Mutating a minibinder against aldose 1-epimerase

The target was aldose 1-epimerase from Pentapetalae.

Target sequence: MEAVPKNKPTPISLAQHTYWNLGGHKSGNILDHLVQLSASRITPVDENSIPTGELLPVKGTPFDFTSEKKVGISIGEVGIGYDHNYVLLEYSGQEKSGLNHAAKVKEPSSGRVLNLWTDAPGVQFYTEGAVYGKHSGLCLETQGFPNAINQPNFPSIVVQPGEKYKHSMLFEFSVE

Starting binder: MRIEFRGPDGSYGTASVEDGRLVLELNLTRDGREFLRRFFRAALDFLADVSPELAELFREFFRPAS

Predicted structure:
Amino acid sequence: MEAVPKNKPTPISLAQHTYWNLGGHKSGNILDHLVQLSASRITPVDENSIPTGELLPVKGTPFDFTSEKKVGISIGEVGIGYDHNYVLLEYSGQEKSGLNHAAKVKEPSSGRVLNLWTDAPGVQFYTEGAVYGKHSGLCLETQGFPNAINQPNFPSIVVQPGEKYKHSMLFEFSVE
Amino acid sequence: MRIEFRGPDGSYGTASVEDGRLVLELNLTRDGREFLRRFFRAALDFLADVSPELAELFREFFRPAS
């Protein structure tokens, strides 16, 4: 496996995120995809996109994906689109292989479904911007909370001596 | 059908196809964002050998770095 010389970890690196369009890349935008996130809160950010330390409930807001809904329904109320870390429930009732459920995405015309499980405390939900066309794909990146090193109330991202870093993800693709 | 992906530190993931479901499991022992793309490329290679139809479908879902 060949090591490639490193480019800056900057907007170019962010443009290399894995993104999904379950209708296929030629199908247009993902605004009609149905999304359910196993999360009741987000970690809001300041003007520099730095999490403030707050855990903001999503109920009654455009960020609420606790029940399945189309990406496009409230996206006009979210600036240029979703780009937020969702706080995953510690117990979703939907465990698989010892992992908790993070997200379900369904493309309704084809019935194609992606389900994601993880042991991470958060998932970044990002609706792709101008790189491939506005809202042409979505990203679901399971992660430790951004800025956790500076936020004592966030789950620790520090690996102690004798501990091993572990991040597990399970992706299930099916048709309903 | 199941395949295991191994690296220097042992298994880091699996891909399986059962009853029309594609299941990809990834177990990272270090910060794995950069390895996620490598894992999905290896999964595409596996699917190309086992189910060209699923490989083509999965390739349409997943866009690698431009």

Nothing here was measured; all structures and binding effects were computational predictions.

1. The first candidate was L22W + F40I. The binder's strand residue Leu22 paired backbones with and rested against target Phe173, while Phe40, in its first helix, touched target Trp20 and Phe171. Predicted affinity fell sharply, and no reliable pose emerged. Tryptophan may have been too bulky, though this pair could not separate the two mutations.

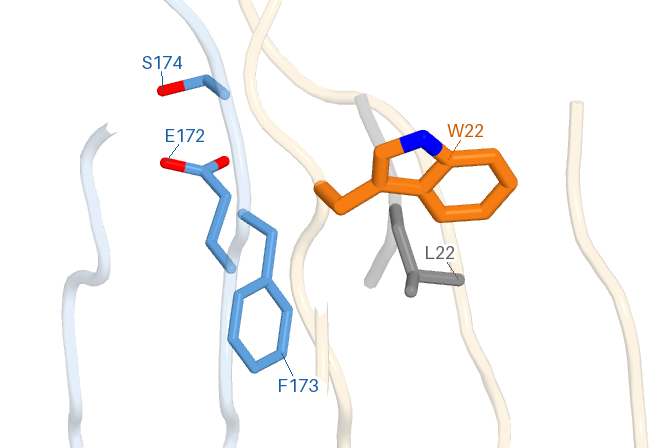
L22W overlaid on the parent's pose near target Glu172, Phe173 and Ser174, with the old side chain gray, the new one orange and the target blue. In every panel, a dashed line is a polar contact in that particular model; the description keeps to bonds found in a majority of the models.

2. Next came E25R + R30I. Binder Glu25, on the same strand, lay against target Leu170, and loop residue Arg30 grazed target Tyr165. The candidate was inferior by the score. Its pose was too uncertain to implicate either the charge reversal or the loop change.

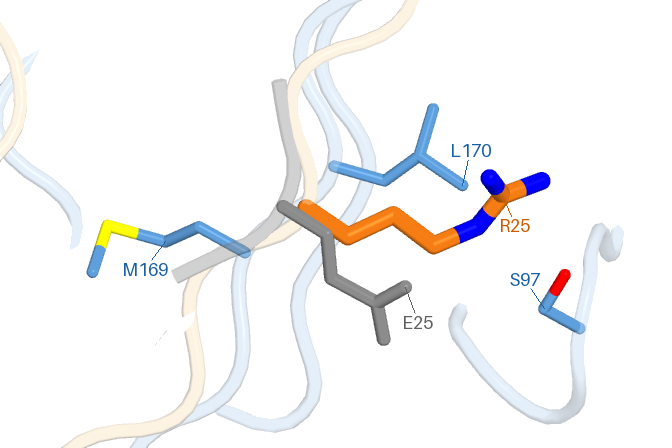
E25R beside target Ser97, Met169 and Leu170.

3. F40I was then tried alone, replacing the ring that met target Trp20 and Phe171. It was predicted to be harmless. Isoleucine kept only the Trp20 contact, and binder Ala65 left target Gln16. This tolerance pointed to L22W as the likelier problem in the first candidate.

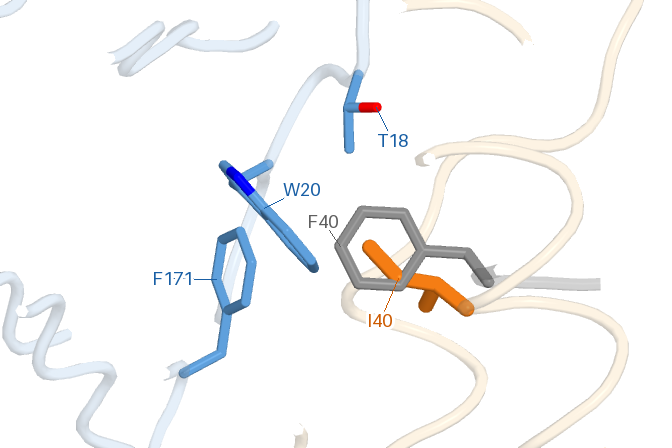
F40I with target Thr18, Trp20 and Phe171.

4. R30L + D31W changed two binder loop residues that only brushed target Tyr165. The pair was predicted to weaken binding. No dependable pose resulted, so crowding by the tryptophan remained only a guess.

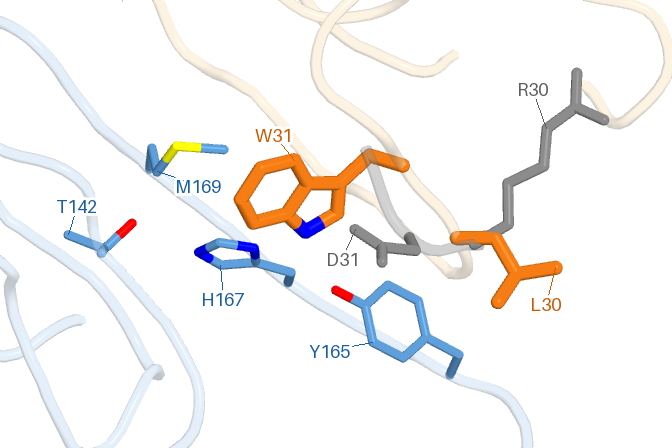
R30L + D31W overlaid on the parent's pose near target Tyr165, His167 and Met169.

5. F62Y added a hydroxyl to a binder loop residue lying against target Thr18 and Trp20. Predicted affinity held steady. Tyrosine kept both contacts, suggesting that the shared ring did the work.

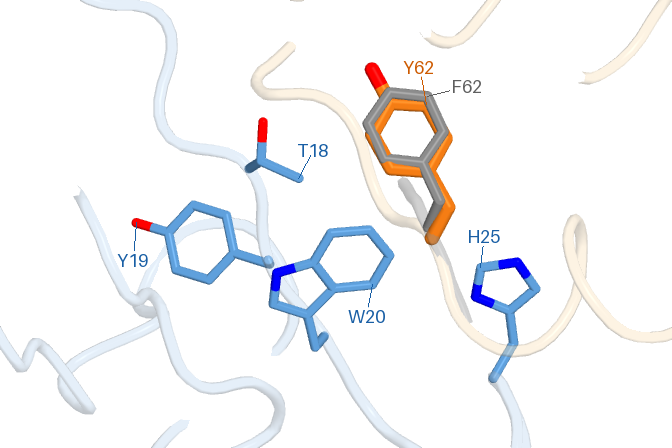
F62Y beside target Thr18, Tyr19 and Trp20.

6. R38I altered a position in the binder's first helix that had no lasting target contact. By the score, it made little difference. Isoleucine also stayed off the target, which probably explained the tolerance, although binder Ala65 again left target Gln16.

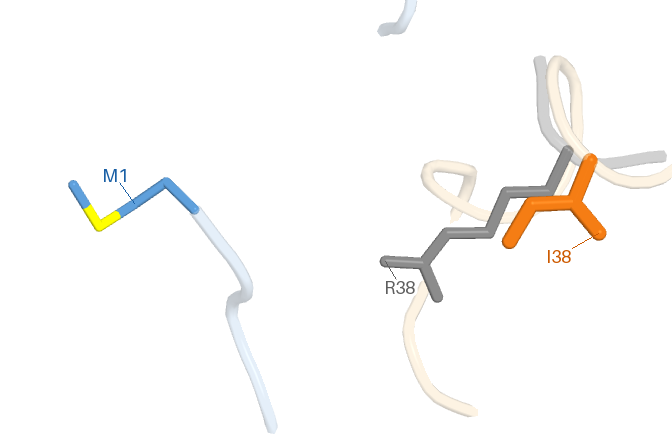
R38I with target Met1.

7. E60Q removed a charge from the binder's second helix, where Glu60 made backbone hydrogen bonds with target His25. Predicted affinity stayed about level. Glutamine only skimmed target Asn21, Gly24, His25 and Arg112, and the Ala65 contact lapsed, so these interactions seemed dispensable in this parent sequence.

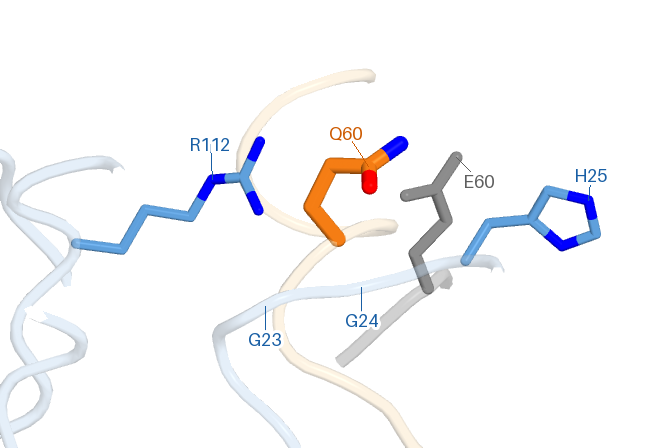
E60Q near target Gly24, His25 and Arg112.

8. In F40Q + R63V, the binder gave up Phe40, which met target Trp20 and Phe171, and loop residue Arg63, which met target His25 and Tyr132. The combination was predicted to be harmful, with no trustworthy pose. A polar amide may have suited the aromatic patch poorly, but valine could also have contributed.

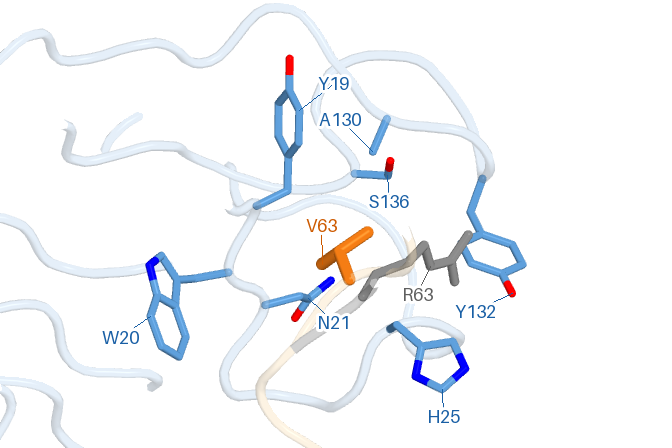
R63V among target Tyr19, His25 and Tyr132.

9. L26A + F61I shrank two hydrophobic binder residues. Strand residue Leu26 met target Met169 through backbone and side chain; Phe61, in the second helix, touched target Trp20, Leu22, Arg112 and Phe173 and paired backbones with target Asn21. Predicted affinity rose greatly, and this became the parent sequence. Ala26 kept just the backbone bond. Ile61 kept its own and nestled against target Asn21, Leu22 and Phe173, while binder Glu60 gained a salt bridge to target Arg112. Smaller side chains may have let the binder seat better, but neither mutation was tested alone.

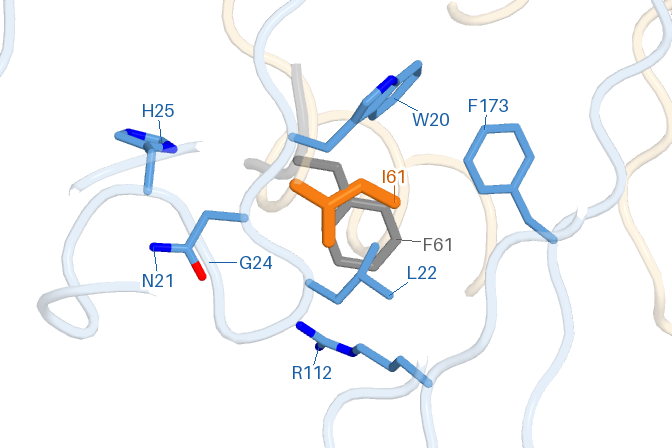
F61I among target Trp20, Asn21, Leu22, Arg112 and Phe173.

10. L57E + E60D changed the second helix, where binder Leu57 leaned on target Arg112 and Glu60 bridged to it while bonding to the backbone of target His25. Predicted affinity fell. Glu57 took over the salt bridge and touched target Val175, while Asp60 stayed with His25. Binder Phe58 shifted from target Trp20 toward Arg112 and Ser174, and Ile61 stopped resting on target Asn21. The relocated charge pair perhaps came at the cost of helix packing.

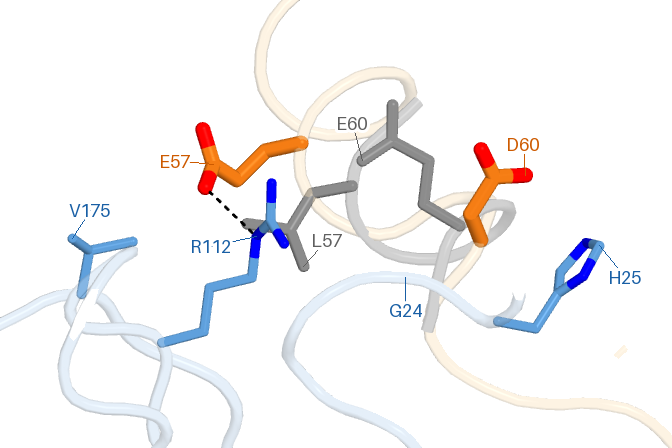
L57E + E60D beside target His25, Arg112 and Val175.

11. V23L + L28I involved two binder strand residues: Val23 touched target Leu170, and Leu28 paired backbones with target His167 and lay against it and Met169. This candidate was inferior by the score. Ile28 preserved its contacts, but Leu23 moved to target Glu172. Binder Glu25 lost target Leu170, and Phe40 lost target Thr18 and Trp20, suggesting that even conservative swaps could unsettle the fit.

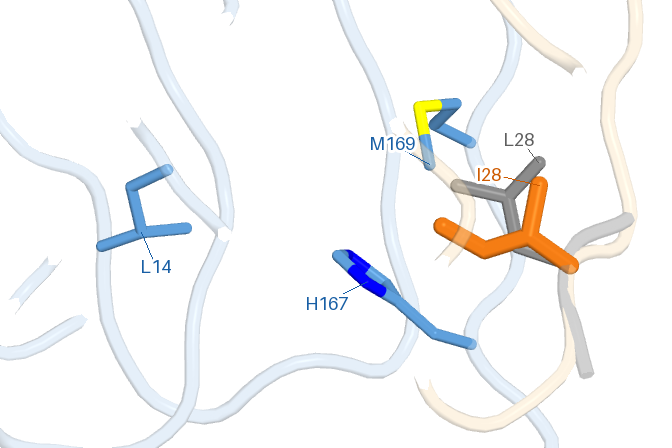
L28I near target Leu14, His167 and Met169.

12. L22I + R63P followed. Binder Leu22 sat on target Phe173, while Arg63 bonded to the backbone of target Tyr19 and touched it, His25 and Tyr132. The pair was predicted to leave binding essentially unchanged. Ile22 matched leucine's contacts, although binder Leu24 lost its packing on target Phe171. Pro63, lacking an amide hydrogen, merely rested on Tyr19, but binder Pro64 reached target His25, perhaps compensating.

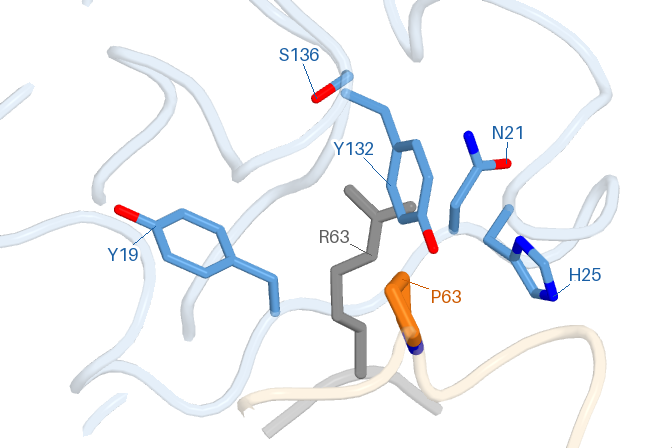
R63P among target Tyr19, His25 and Tyr132.

13. D31S replaced a binder loop aspartate that now had no steady target contact. The mutation was predicted to strengthen binding and joined the parent sequence. Ser31 settled against target Tyr165, although binder Glu60 lost its bridge to target Arg112. A small, neutral side chain probably approached the ring more easily.

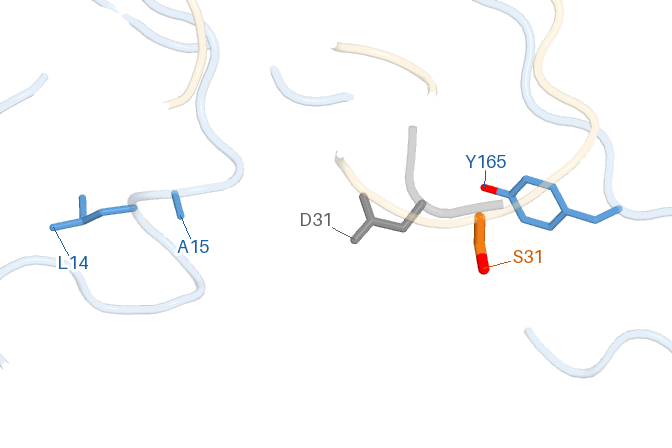
D31S beside target Leu14, Ala15 and Tyr165.

14. S31N enlarged the binder residue resting on target Tyr165. Predicted affinity dropped. Asparagine lost that contact, and binder Phe40 left target Trp20. The Glu60 salt bridge returned, and binder Ile61 and Pro64 reached target Trp20 and Tyr132, respectively, without making up the difference. Since asparagine is also neutral, serine's advantage seemed to involve size.

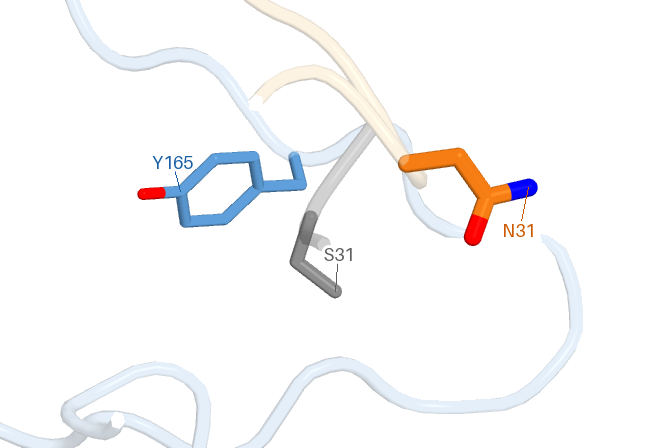
S31N with target Tyr165.

15. T29I changed a binder loop residue that just grazed target Tyr165. It was predicted to be harmful. Isoleucine came no more firmly into contact, and binder Ser31 lost Tyr165, so threonine may have helped shape the loop.

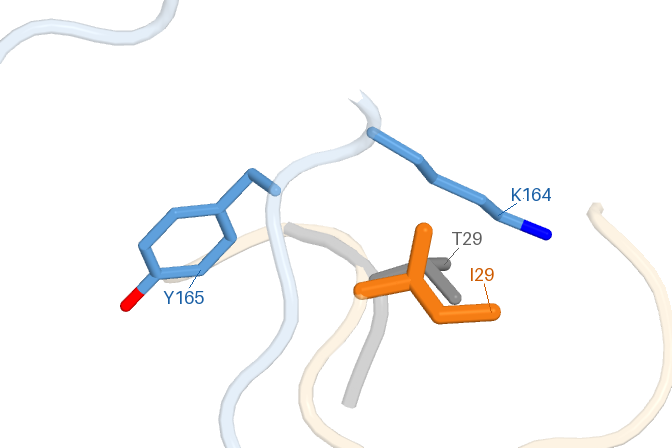
T29I near target Lys164 and Tyr165.

16. A26P + I61L altered binder Ala26, backbone-bonded to target Met169, and Ile61, seated against target Asn21, Leu22 and Phe173. Predicted affinity fell steeply, and no credible pose was found. Proline cannot donate a backbone hydrogen bond and plausibly disrupted the strand pairing, though leucine's share was unknown.

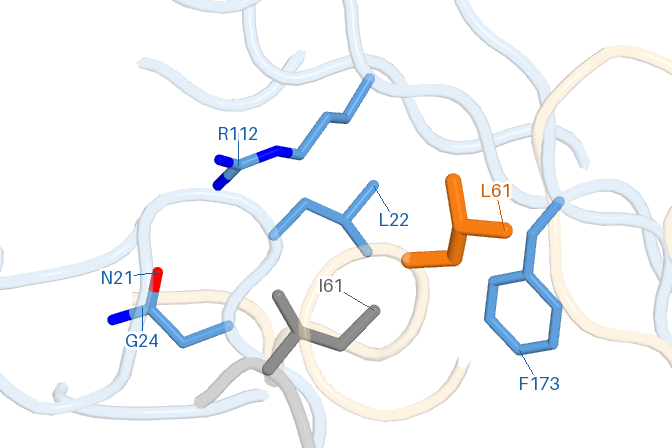
I61L overlaid on the parent's pose near target Asn21, Leu22 and Phe173.

17. E60Q was tried in the current parent sequence, where binder Glu60 held a backbone bond to target His25. This time it was predicted to weaken binding greatly. Gln60 kept the bond, while the distant binder Ser31 lost target Tyr165. The contacts did not explain so large an effect, but the contrast with candidate 7 showed that tolerance depended on the surrounding sequence.

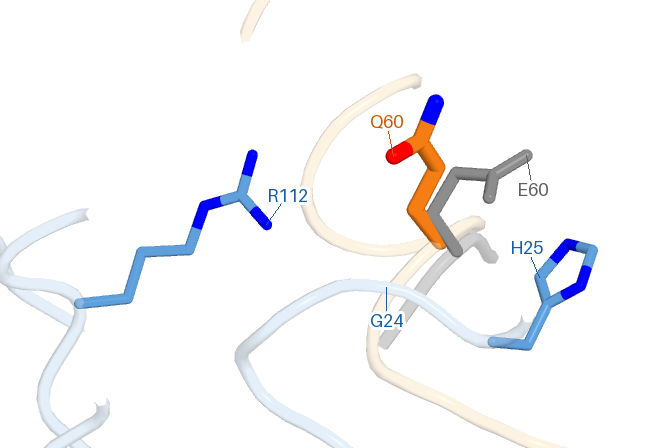
E60Q beside target Gly24, His25 and Arg112.

18. A26I + I61V enlarged binder Ala26, which met target Met169 through its backbone, and shortened Ile61, which touched target Asn21, Leu22 and Phe173. The result was far inferior by the score. Both backbone bonds survived; Ile26 added packing on target Met169 and Phe171, while Val61 no longer reached Phe173. Either crowding at 26 or a gap at 61 could have been responsible.

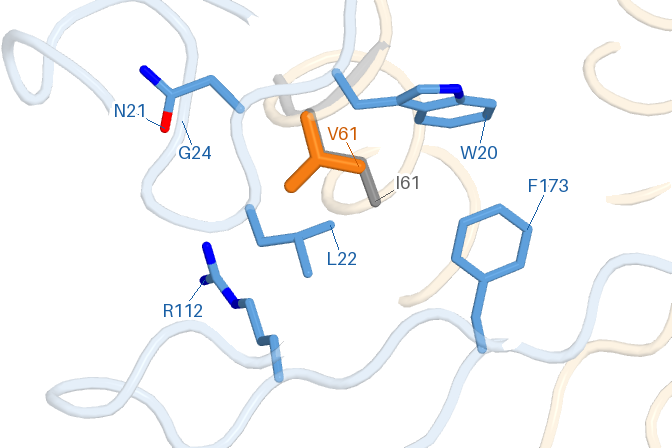
I61V among target Asn21, Leu22 and Phe173.

The best design was candidate 13, carrying L26A + F61I + D31S. Its modelled interface was confident, and its predicted affinity was far above that of the starting binder.

Final binder: MRIEFRGPDGSYGTASVEDGRLVLEANLTRSGREFLRRFFRAALDFLADVSPELAELFREIFRPAS

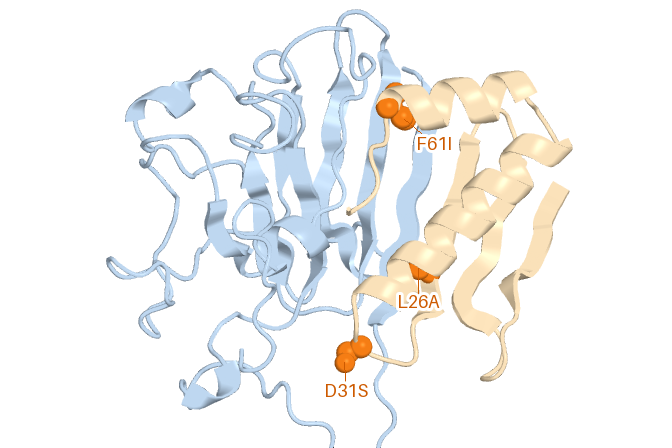
The final complex, with the target pale blue, the binder pale orange and side chains that differ from the start as orange spheres.

The predictions favored a binder strand whose residues 22, 24, 26 and 28 paired backbones with target Phe173, Phe171, Met169 and His167. Leucine served at 24 and 28, and leucine or isoleucine at 22. Alongside, binder Arg21 bridged to target Glu172 and Asn27 bonded to target Ser168, though neither was varied.

Around target Trp20 and Phe173, the favored design placed hydrophobic side chains: phenylalanine at binder positions 40, 58 and 62, with Ile40 or Tyr62 tolerated in the starting sequence. The largest predicted gain paired a small Ala26 with a medium-sized Ile61. Near target Tyr165, the predictions preferred a small Ser31 with Thr29 retained, and in the second helix they favored keeping Leu57 and Glu60.

They argued against tryptophan at binder position 22, asparagine at 31 and, in the improved design, glutamine at 60. Proline or isoleucine at 26, glutamine at 40 and tryptophan at 31 were also suspect, but appeared only in pairs. Overall, the predictions favored well-fitted side chains and intact backbone pairing over added bulk or salt bridges.